# An antibody Fv on the helix and loops of a SpoIIAA-like protein

## The target and its site

The target is a SpoIIAA-like protein from Agitococcus, named for its resemblance to a bacterial sporulation regulator; the chain shown may be one domain of it.

Target sequence: MTVTVDFEANQLLVLRGSGILTHEEFTQSKQAVAALLKQHGKLAIMIVIEEDFSQLQELADWHDTELDAFIQQHVTSLAILGSEKWSAAAQLFFLSGLVAFPIKYFPLAHEPLARAWLMP

The site combines a mostly hydrophobic helical stretch, including Trp86, Ala88, Ala89, Leu92 and Phe93, with neighboring loops around Leu56 to His63 and Leu95 to Leu98. Acidic residues, among them Glu58, Asp61, Asp64 and Asp68, lie in and around it.

The binder is an antibody Fv, numbered sequentially along each chain. Its residues carry the prefix VH or VL; residues without one belong to the target.

Starting design, VH then VL: VH: EVQLVESGGGLVQPGGSLRLSCAASGFTISSSYMHWVRQAPGKGLEWVARIDPKDGDTRYADSVKGRFTISADTSKNTAYLQMNSLRAEDTAVYYCAKTFGRRGGFTLSVWGQGTLVTVSS VL: DIQMTQSPSSLSASVGDRVTITCRASQDSYDGIPIVVAWYQQKPGKAPKLLIYWNILLASGVPSRFSGSGSGTDFTLTISSLQPEDFATYYCQQVRSEPVTFGQGTKVEIK

Computed backbone of the complex, before any changes:
Amino acid sequence: MTVTVDFEANQLLVLRGSGILTHEEFTQSKQAVAALLKQHGKLAIMIVIEEDFSQLQELADWHDTELDAFIQQHVTSLAILGSEKWSAAAQLFFLSGLVAFPIKYFPLAHEPLARAWLMP
Amino acid sequence: EVQLVESGGGLVQPGGSLRLSCAASGFTISSSYMHWVRQAPGKGLEWVARIDPKDGDTRYADSVKGRFTISADTSKNTAYLQMNSLRAEDTAVYYCAKTFGRRGGFTLSVWGQGTLVTVSS
Amino acid sequence: DIQMTQSPSSLSASVGDRVTITCRASQDSYDGIPIVVAWYQQKPGKAPKLLIYWNILLASGVPSRFSGSGSGTDFTLTISSLQPEDFATYYCQQVRSEPVTFGQGTKVEIK
Repeated sequence: MTVTVDFEANQLLVLRGSGILTHEEFTQSKQAVAALLKQHGKLAIMIVIEEDFSQLQELADWHDTELDAFIQQHVTSLAILGSEKWSAAAQLFFLSGLVAFPIKYFPLAHEPLARAWLMP
Repeated sequence: EVQLVESGGGLVQPGGSLRLSCAASGFTISSSYMHWVRQAPGKGLEWVARIDPKDGDTRYADSVKGRFTISADTSKNTAYLQMNSLRAEDTAVYYCAKTFGRRGGFTLSVWGQGTLVTVSS
Repeated sequence: DIQMTQSPSSLSASVGDRVTITCRASQDSYDGIPIVVAWYQQKPGKAPKLLIYWNILLASGVPSRFSGSGSGTDFTLTISSLQPEDFATYYCQQVRSEPVTFGQGTKVEIK
């Protein structure tokens, strides 16, 4: 399993990605996130791009859906952790679709800072 | 297998018109952006136009604005380039290409083999 | 418009050589989002083929001797050990904004 989705203390959702992310896993992760947002309301999100994350396969089927619009409306803030090599691509991917809430990129070693930033 | 096949190229006189087709298979064209890129003989790649087949939004290079029209027919899974008021400098191989999806920028993940358009008196 | 300038325009190399091609963007960002590039290979009479996307990711089926790197305005394609099938023209492309723009190409020839 290359993606984990964890609901932590009220109002924080943590996704961790490693290895090669498949289209099926991405779709399943998005469905899990939407279900948690339906259950708990608006959440802050932390996405961790693990150091062994190597590839994102099958991007061709990725398009905006009503599910994507729902998710975007229920996020309060987004922190992304990863190595410097991912910084530009991650910002391109998420910011182009998520302009309504703050997004910040952190070095992978700075998870405590990202958690503090997500919590008011 | 994902494939793009261009057709409709040929010899045309200056001021003439030509319609190119790009038939897609192995994916649904509304899941990505569809692009036309051209290459004049011995020259580099030049972006021409793109369409989002889901909502019909289009963009054009300045060199073709007002003369070329990109379109898509999702029921036929095909994109088109209508080229009017053709000029000698439009002579090129015309490639159809697609992005991965509708997010993550404009990487052209799959290309057709191209169709030659020659504009000559 | 974001201009992409490749260097060199051409090079001669032998099988087994390490080859480096650079691409420079005229600016480091657009609307506050950093420039991101893709790399393509084109052989004579053939369509371009995607090699590298999002600066560093290998496209499906691309050999591991190809790698991408860079950030800001400067981006690099490296072929670690040139093979006979790698003699081709290589293009970079910025993928952040419209109009989509390509570098002018780098022809890699047999020495």

Here VL Trp54 packs against Leu56, Leu59, Ala89 and Phe93, VL Ile33 against Leu92 and Leu95, and VH Arg103 forms a salt bridge with Asp64. Structures and rankings alike are computed judgements of the interface, with no experiment behind them. Each variant is compared with the template, the best design so far.

## CDR-H1, CDR-L3 and the first light-chain loops

The first variant pairs VH Ser31→Leu in CDR-H1 with VL Val95→Trp in CDR-L3. It is inferior by the score, and the template stays. Both original residues only graze the target, the serine near Ala60, Asp61 and His63 and the valine near Leu92. The variant's placement is too uncertain for its contacts to be read. Larger hydrophobic groups may suit these edges poorly, but the pair cannot be separated.

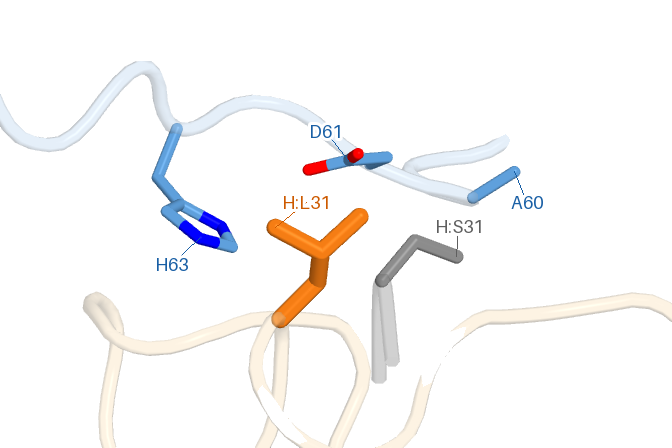
Close-up of VH Ser31→Leu near target Ala60, Asp61 and His63, with the old side chain gray, the new one orange and the target blue. These views use one predicted model apiece and draw its polar contacts as dashes; only those that persist from model to model count as bonds in the text.

Next come VL Ile33→His in CDR-L1 and VL Ile56→Pro in CDR-L2. This variant is superior and becomes the template with both edits. VL Ile33 packs on Leu92 and Leu95; His33 instead hydrogen-bonds to Ser96 and packs on Ser96 and Gly97. At position 56, contact moves from Lys85 to Trp86. The polar histidine plausibly suits the serine, but the whole pose shifts, so neither edit earns the credit alone.

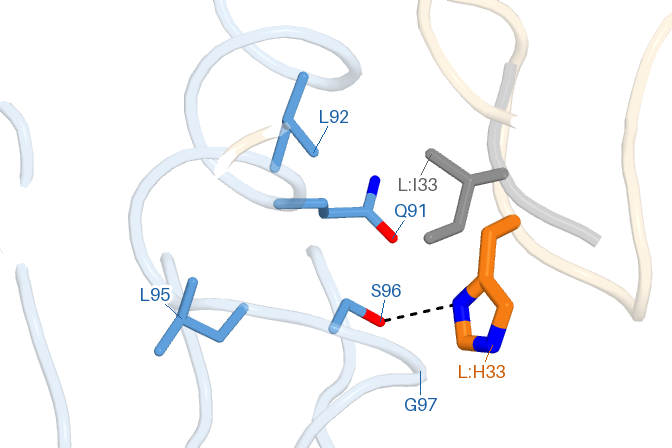
Close-up of VL Ile33→His near target Leu92, Leu95, Ser96 and Gly97.

## CDR-L2 against the hydrophobic helix

VL Trp54→Glu and VL Ala59→Asn, both in CDR-L2, are tried together. The result is far inferior, and the template is kept. VL Trp54 packs on Leu92 and Phe93, while VL Ala59 has no steady contact. The variant has no reliable pose, but a charged glutamate is likely a poor replacement on so greasy a surface. The asparagine's share is unknown.

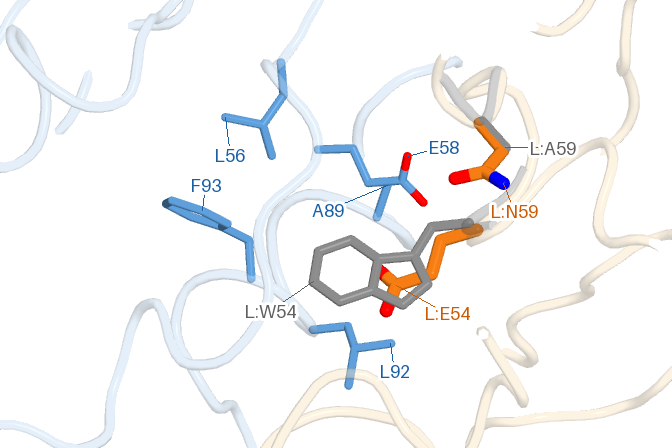
Close-up of VL Trp54→Glu and VL Ala59→Asn, with the variant laid onto the earlier design's pose, near target Leu56, Ala89, Leu92 and Phe93.

VL Ser60→Asp, at the end of CDR-L2, scores about level with the template, which is retained. The serine makes only slight contact with Glu58. Asp60 packs on that residue and hydrogen-bonds to it through its own backbone, yet also brings a second negative charge close by. The gain in contact and the charge repulsion may roughly cancel.

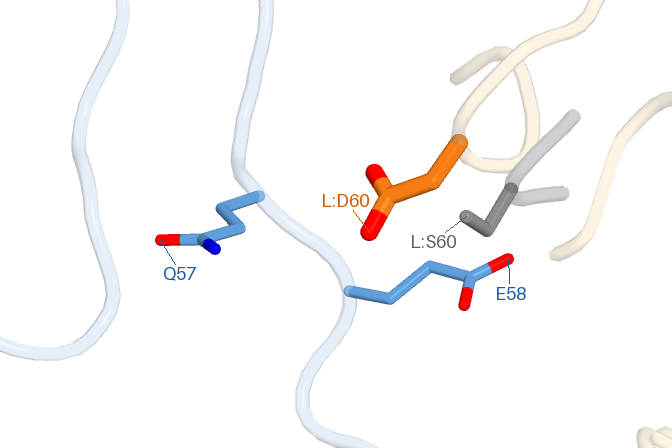
Close-up of VL Ser60→Asp near target Gln57 and Glu58.

VL Asn55→Gly, also in CDR-L2, is far inferior, so Asn55 remains. The asparagine merely brushes Ala89, and the variant's pose is not dependable. So large a drop is not explained by the contacts.

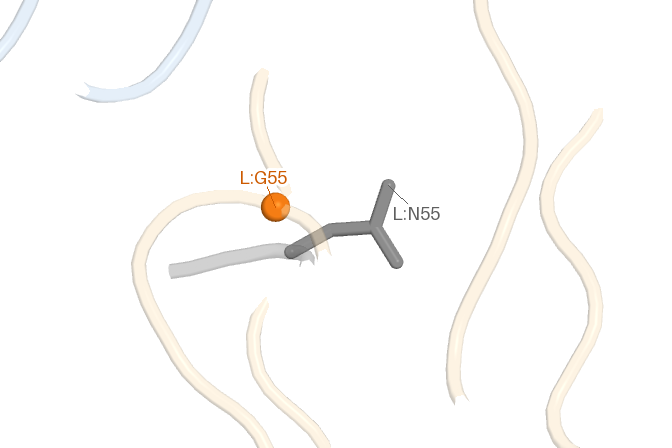
Close-up of VL Asn55→Gly, with no target residue near enough to be drawn.

VL Trp54→Met replaces the same tryptophan with a slimmer, still hydrophobic side chain. It is far superior and is carried forward. Met54 packs on Leu92 and Phe93, just as Trp54 does, so the direct contacts do not account for the gain. The pose shifts, however, and VH Arg102 now forms a salt bridge with Asp64, hydrogen-bonds to Gln72 and packs on Leu95. A less bulky residue may let the chains settle into this arrangement.

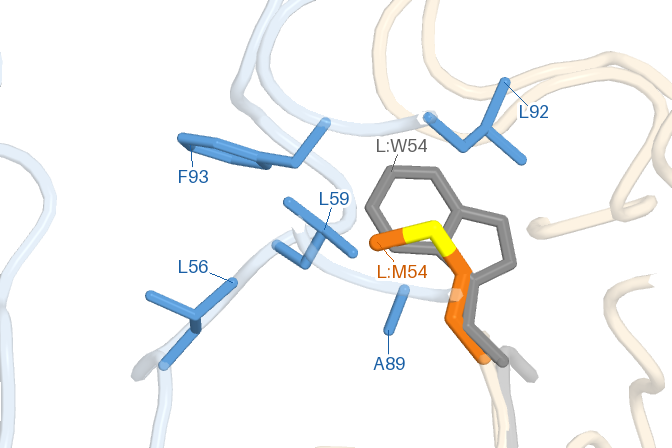
Close-up of VL Trp54→Met near target Leu56, Leu59, Ala89, Leu92 and Phe93.

## The CDR-H3 arginines and their light-chain neighbors

VH Arg102→Thr in CDR-H3 is combined with VL Tyr53→Gly, in the framework beside CDR-L2. The variant is inferior, and the template holds. Thr102 still hydrogen-bonds to Asp64 but loses the salt bridge and the contacts with Gln72 and Leu95. Gly53 gives up the tyrosine's packing on Leu56 and Leu59. Lost charge and lost aromatic surface are both plausible causes.

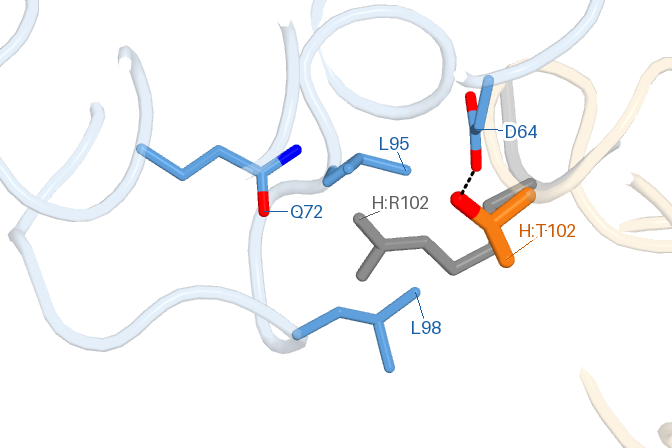
Close-up of VH Arg102→Thr near target Asp64, Gln72 and Leu95.

VH Arg103→Asn in CDR-H3 and VL Arg96→Gln in CDR-L3 each remove a positive charge. Together they are far inferior, leaving the template unchanged. VH Arg103 forms a salt bridge with Asp68, hydrogen-bonds to the backbone of Phe93 and packs on Phe26, Phe93 and Leu95; Asn103 keeps only packing on Ser96. VL Arg96 packs on Leu92 and hydrogen-bonds to the backbone of Ser96, whereas Gln96 just grazes Leu92. The shorter, uncharged side chains probably cannot replace these contacts, though the pair hides each one's share.

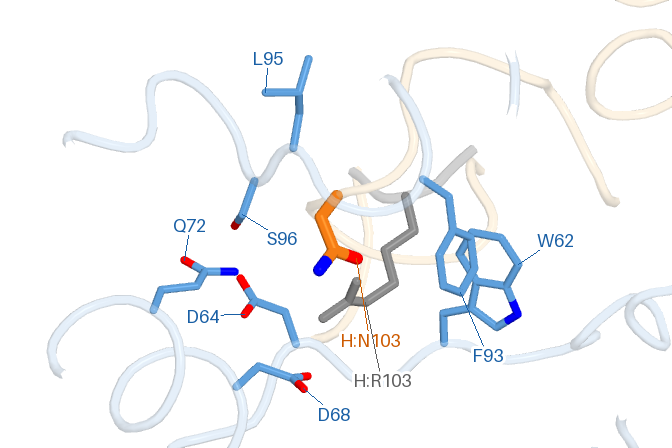
Close-up of VH Arg103→Asn near target Asp68, Phe93, Leu95 and Ser96.

## Larger and charged side chains around CDR-L2

VL Tyr53→Lys is paired with VL Leu57→Phe in CDR-L2. The variant is far inferior and is dropped. Lys53 keeps packing on Leu59 and hydrogen-bonds to the backbone of Leu56, and Phe57 touches more of the target than Leu57 does, adding Phe53, Gln55 and Ala89. Local contact therefore does not explain the result. Elsewhere, VH Arg102 loses Gln72 and Leu95, so these edits may disturb the heavy-chain side.

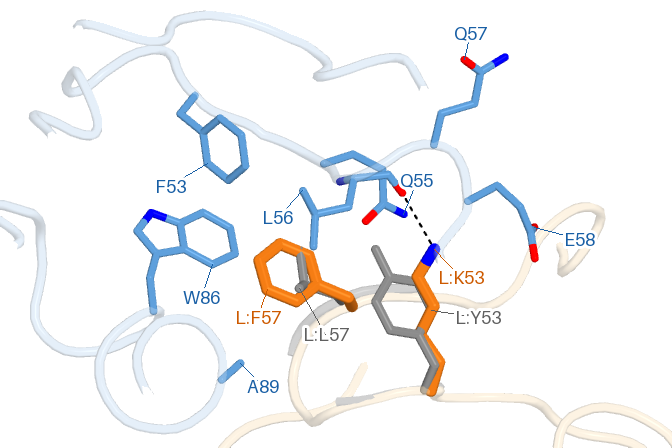
Close-up of VL Tyr53→Lys and VL Leu57→Phe near target Phe53, Gln55, Leu56, Trp86 and Ala89.

VL Met54→Tyr and VL Pro56→Tyr place two aromatics in CDR-L2. This variant too is far inferior, and Met54 and Pro56 stay. Tyr54 keeps Leu92 and Phe93 and adds Leu56 and Ala89; Tyr56 keeps Trp86 and adds Lys85. Yet VH Arg102 loses its links to Asp64, Gln72 and Leu95. Extra bulk may upset the fit between the chains and the target, though which tyrosine matters more is unclear.

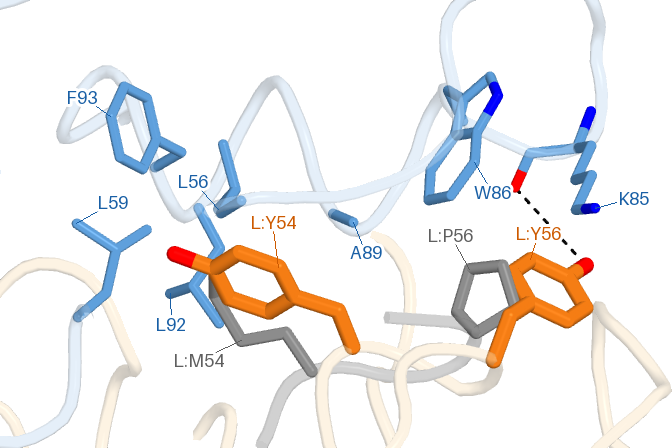
Close-up of VL Met54→Tyr and VL Pro56→Tyr near target Leu56, Lys85, Trp86, Ala89, Leu92 and Phe93.

## CDR-H1, CDR-H3 and CDR-L1

VH Ser31→Phe in CDR-H1 accompanies VH Arg102→His in CDR-H3. By the score it is far inferior, and the template is unchanged. Phe31 packs on Asp64, Thr65 and Glu66, where Ser31 only skims His63. His102 retains a backbone hydrogen bond to Asp64 but loses the arginine's salt bridge, Gln72 and Leu95. A hydrophobic ring among acidic residues looks like a poor trade, but the two effects are not separated.

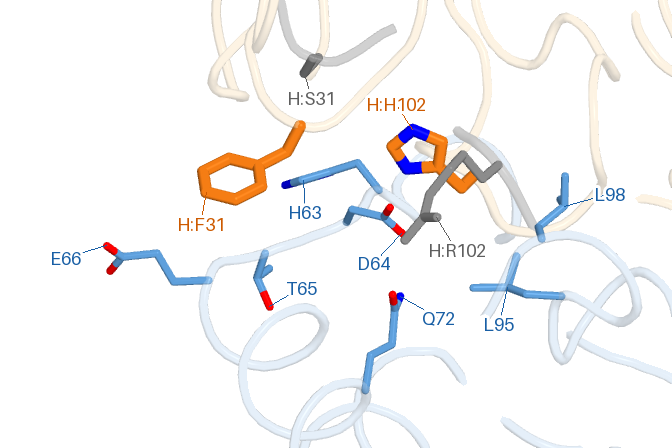
Close-up of VH Ser31→Phe and VH Arg102→His near target Asp64, Thr65, Glu66, Gln72 and Leu95.

VL His33→Leu, in CDR-L1, tests that position alone. It is far inferior, so the histidine stays. His33 hydrogen-bonds to Ser96 and packs on Ser96 and Gly97; Leu33 only skims Gln91. Leucine cannot supply the polar contact, which probably contributes. VH Arg102 also loses its contacts with Asp64, Gln72 and Leu95.

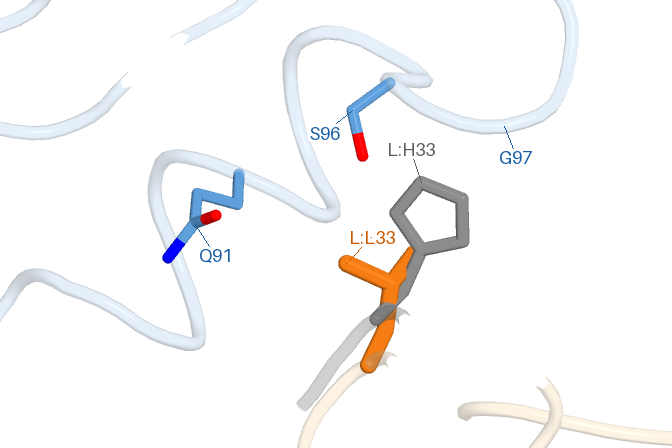
Close-up of VL His33→Leu near target Gln91, Ser96 and Gly97.

VH Gly105→Ser in CDR-H3 is joined by VL His33→Val. The pair is far inferior, and neither edit is kept. Ser105 gains packing on Leu92, while Val33 loses Ser96 and Gly97. Given the leucine result, the missing polar side chain at VL 33 is a likely contributor; the serine's effect remains open.

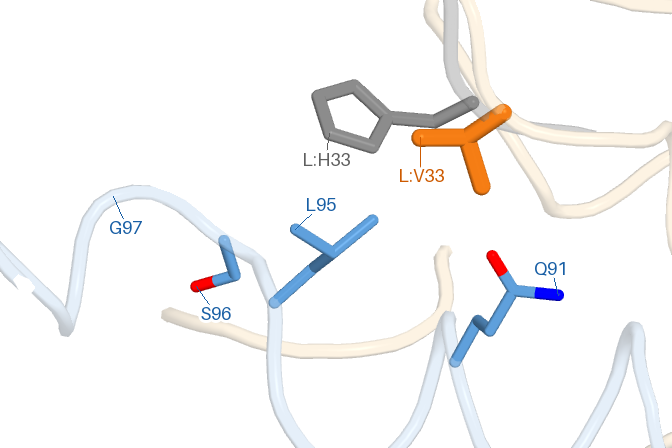
Close-up of VL His33→Val near target Gln91, Leu95, Ser96 and Gly97.

## CDR-H3 with CDR-L2 and CDR-L3

VH Arg102→Tyr in CDR-H3 is combined with VL Asn55→Gly in CDR-L2. It is inferior to the template, which remains in place. Tyr102 packs on Asp64 but has no positive charge for a salt bridge, and it loses Gln72 and Leu95. Gly55, which scores poorly by itself in an earlier template, may also contribute.

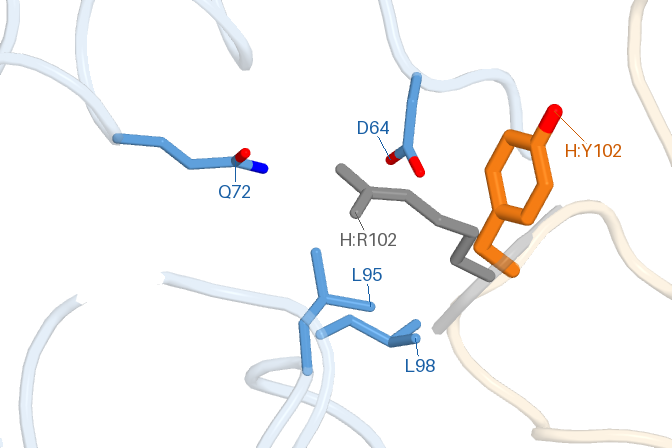
Close-up of VH Arg102→Tyr near target Asp64, Gln72 and Leu95.

VL Arg96→Met, in CDR-L3, stands alone and is far inferior; Arg96 is retained. Met96 still packs on Leu92 but loses the hydrogen bond to the backbone of Ser96. A hydrophobic side chain can replace the packing but not that polar link, a likely part of the cost.

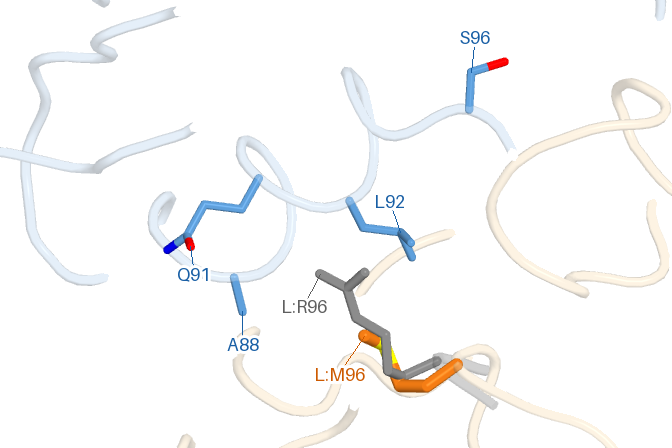
Close-up of VL Arg96→Met near target Leu92 and Ser96.

VL Leu58→Met, in CDR-L2, is superior and enters the template. Both residues make the same backbone hydrogen bond to Gln55, so this contact does not explain the gain. Changes appear elsewhere: VH Lys98 hydrogen-bonds to the backbone of Ala60, and VH Phe100 packs on Glu58 and Trp62, while VL Tyr53 loses packing on Leu56 and Leu59.

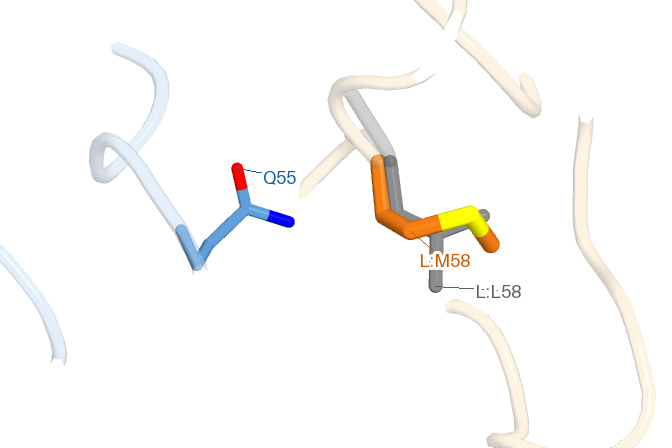
Close-up of VL Leu58→Met near target Gln55.

VH Phe100→Arg, in CDR-H3, is inferior, and the phenylalanine stays. Phe100 packs on Glu58, Leu59, Ala60 and Trp62. Arg100 shifts to His63 and Phe93 and gains a salt bridge with Asp64, but gives up that packing. The new charge apparently does not repay the lost aromatic contact.

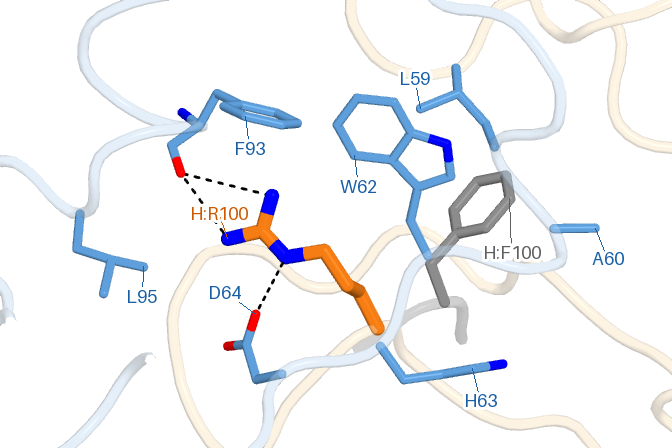
Close-up of VH Phe100→Arg near target Leu59, Ala60, Trp62, Asp64 and Phe93.

## What this target wants from a binder

The best design overall carries VL Ile33→His, Ile56→Pro, Trp54→Met and Leu58→Met, and is far superior to the start by the score.

Best design, VH then VL: VH: EVQLVESGGGLVQPGGSLRLSCAASGFTISSSYMHWVRQAPGKGLEWVARIDPKDGDTRYADSVKGRFTISADTSKNTAYLQMNSLRAEDTAVYYCAKTFGRRGGFTLSVWGQGTLVTVSS VL: DIQMTQSPSSLSASVGDRVTITCRASQDSYDGHPIVVAWYQQKPGKAPKLLIYMNPLMASGVPSRFSGSGSGTDFTLTISSLQPEDFATYYCQQVRSEPVTFGQGTKVEIK

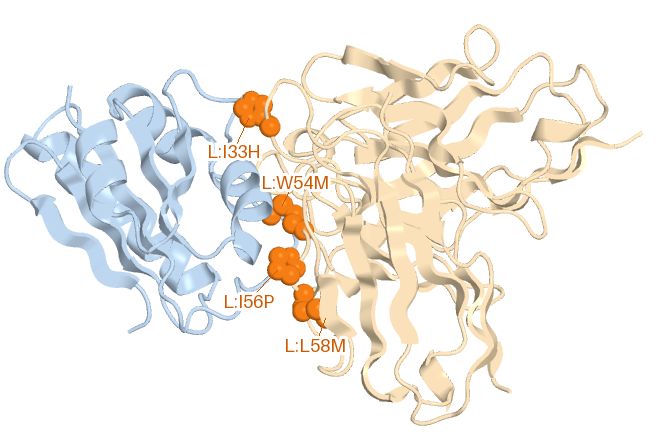
The whole complex, with the target pale blue, the binder pale orange and the side chains that differ from the start shown as orange spheres.

On the light chain, the predictions favor a slim hydrophobic residue at VL 54 against Leu92 and Phe93. Methionine alone outscores tryptophan there, while glutamate and tyrosine do poorly in paired edits. VL 33 favors a polar histidine facing Ser96 and Gly97 over leucine, and probably over valine. VL 96 favors arginine, which joins packing on Leu92 to a hydrogen bond with the backbone of Ser96. Asn55 is worth keeping and Met58 is preferred to leucine, though contacts explain neither. Proline at VL 56 belongs to a favorable pair, so its own value is unproven.

On the heavy chain, an aromatic phenylalanine at VH 100 suits Leu59, Ala60 and Trp62 better than arginine does. Arginines at VH 102 and 103 look useful, the first packing on Leu95 and the second also pairing with Asp68, but every replacement there came with another edit.

The predictions advise against trading polar contacts near Ser96 for purely hydrophobic ones, and against judging an edit by local contact alone: several variants add packing and still score worse. More tentatively, they caution against bulk in CDR-L2, large hydrophobic groups at VH 31 and a negative charge facing the helix.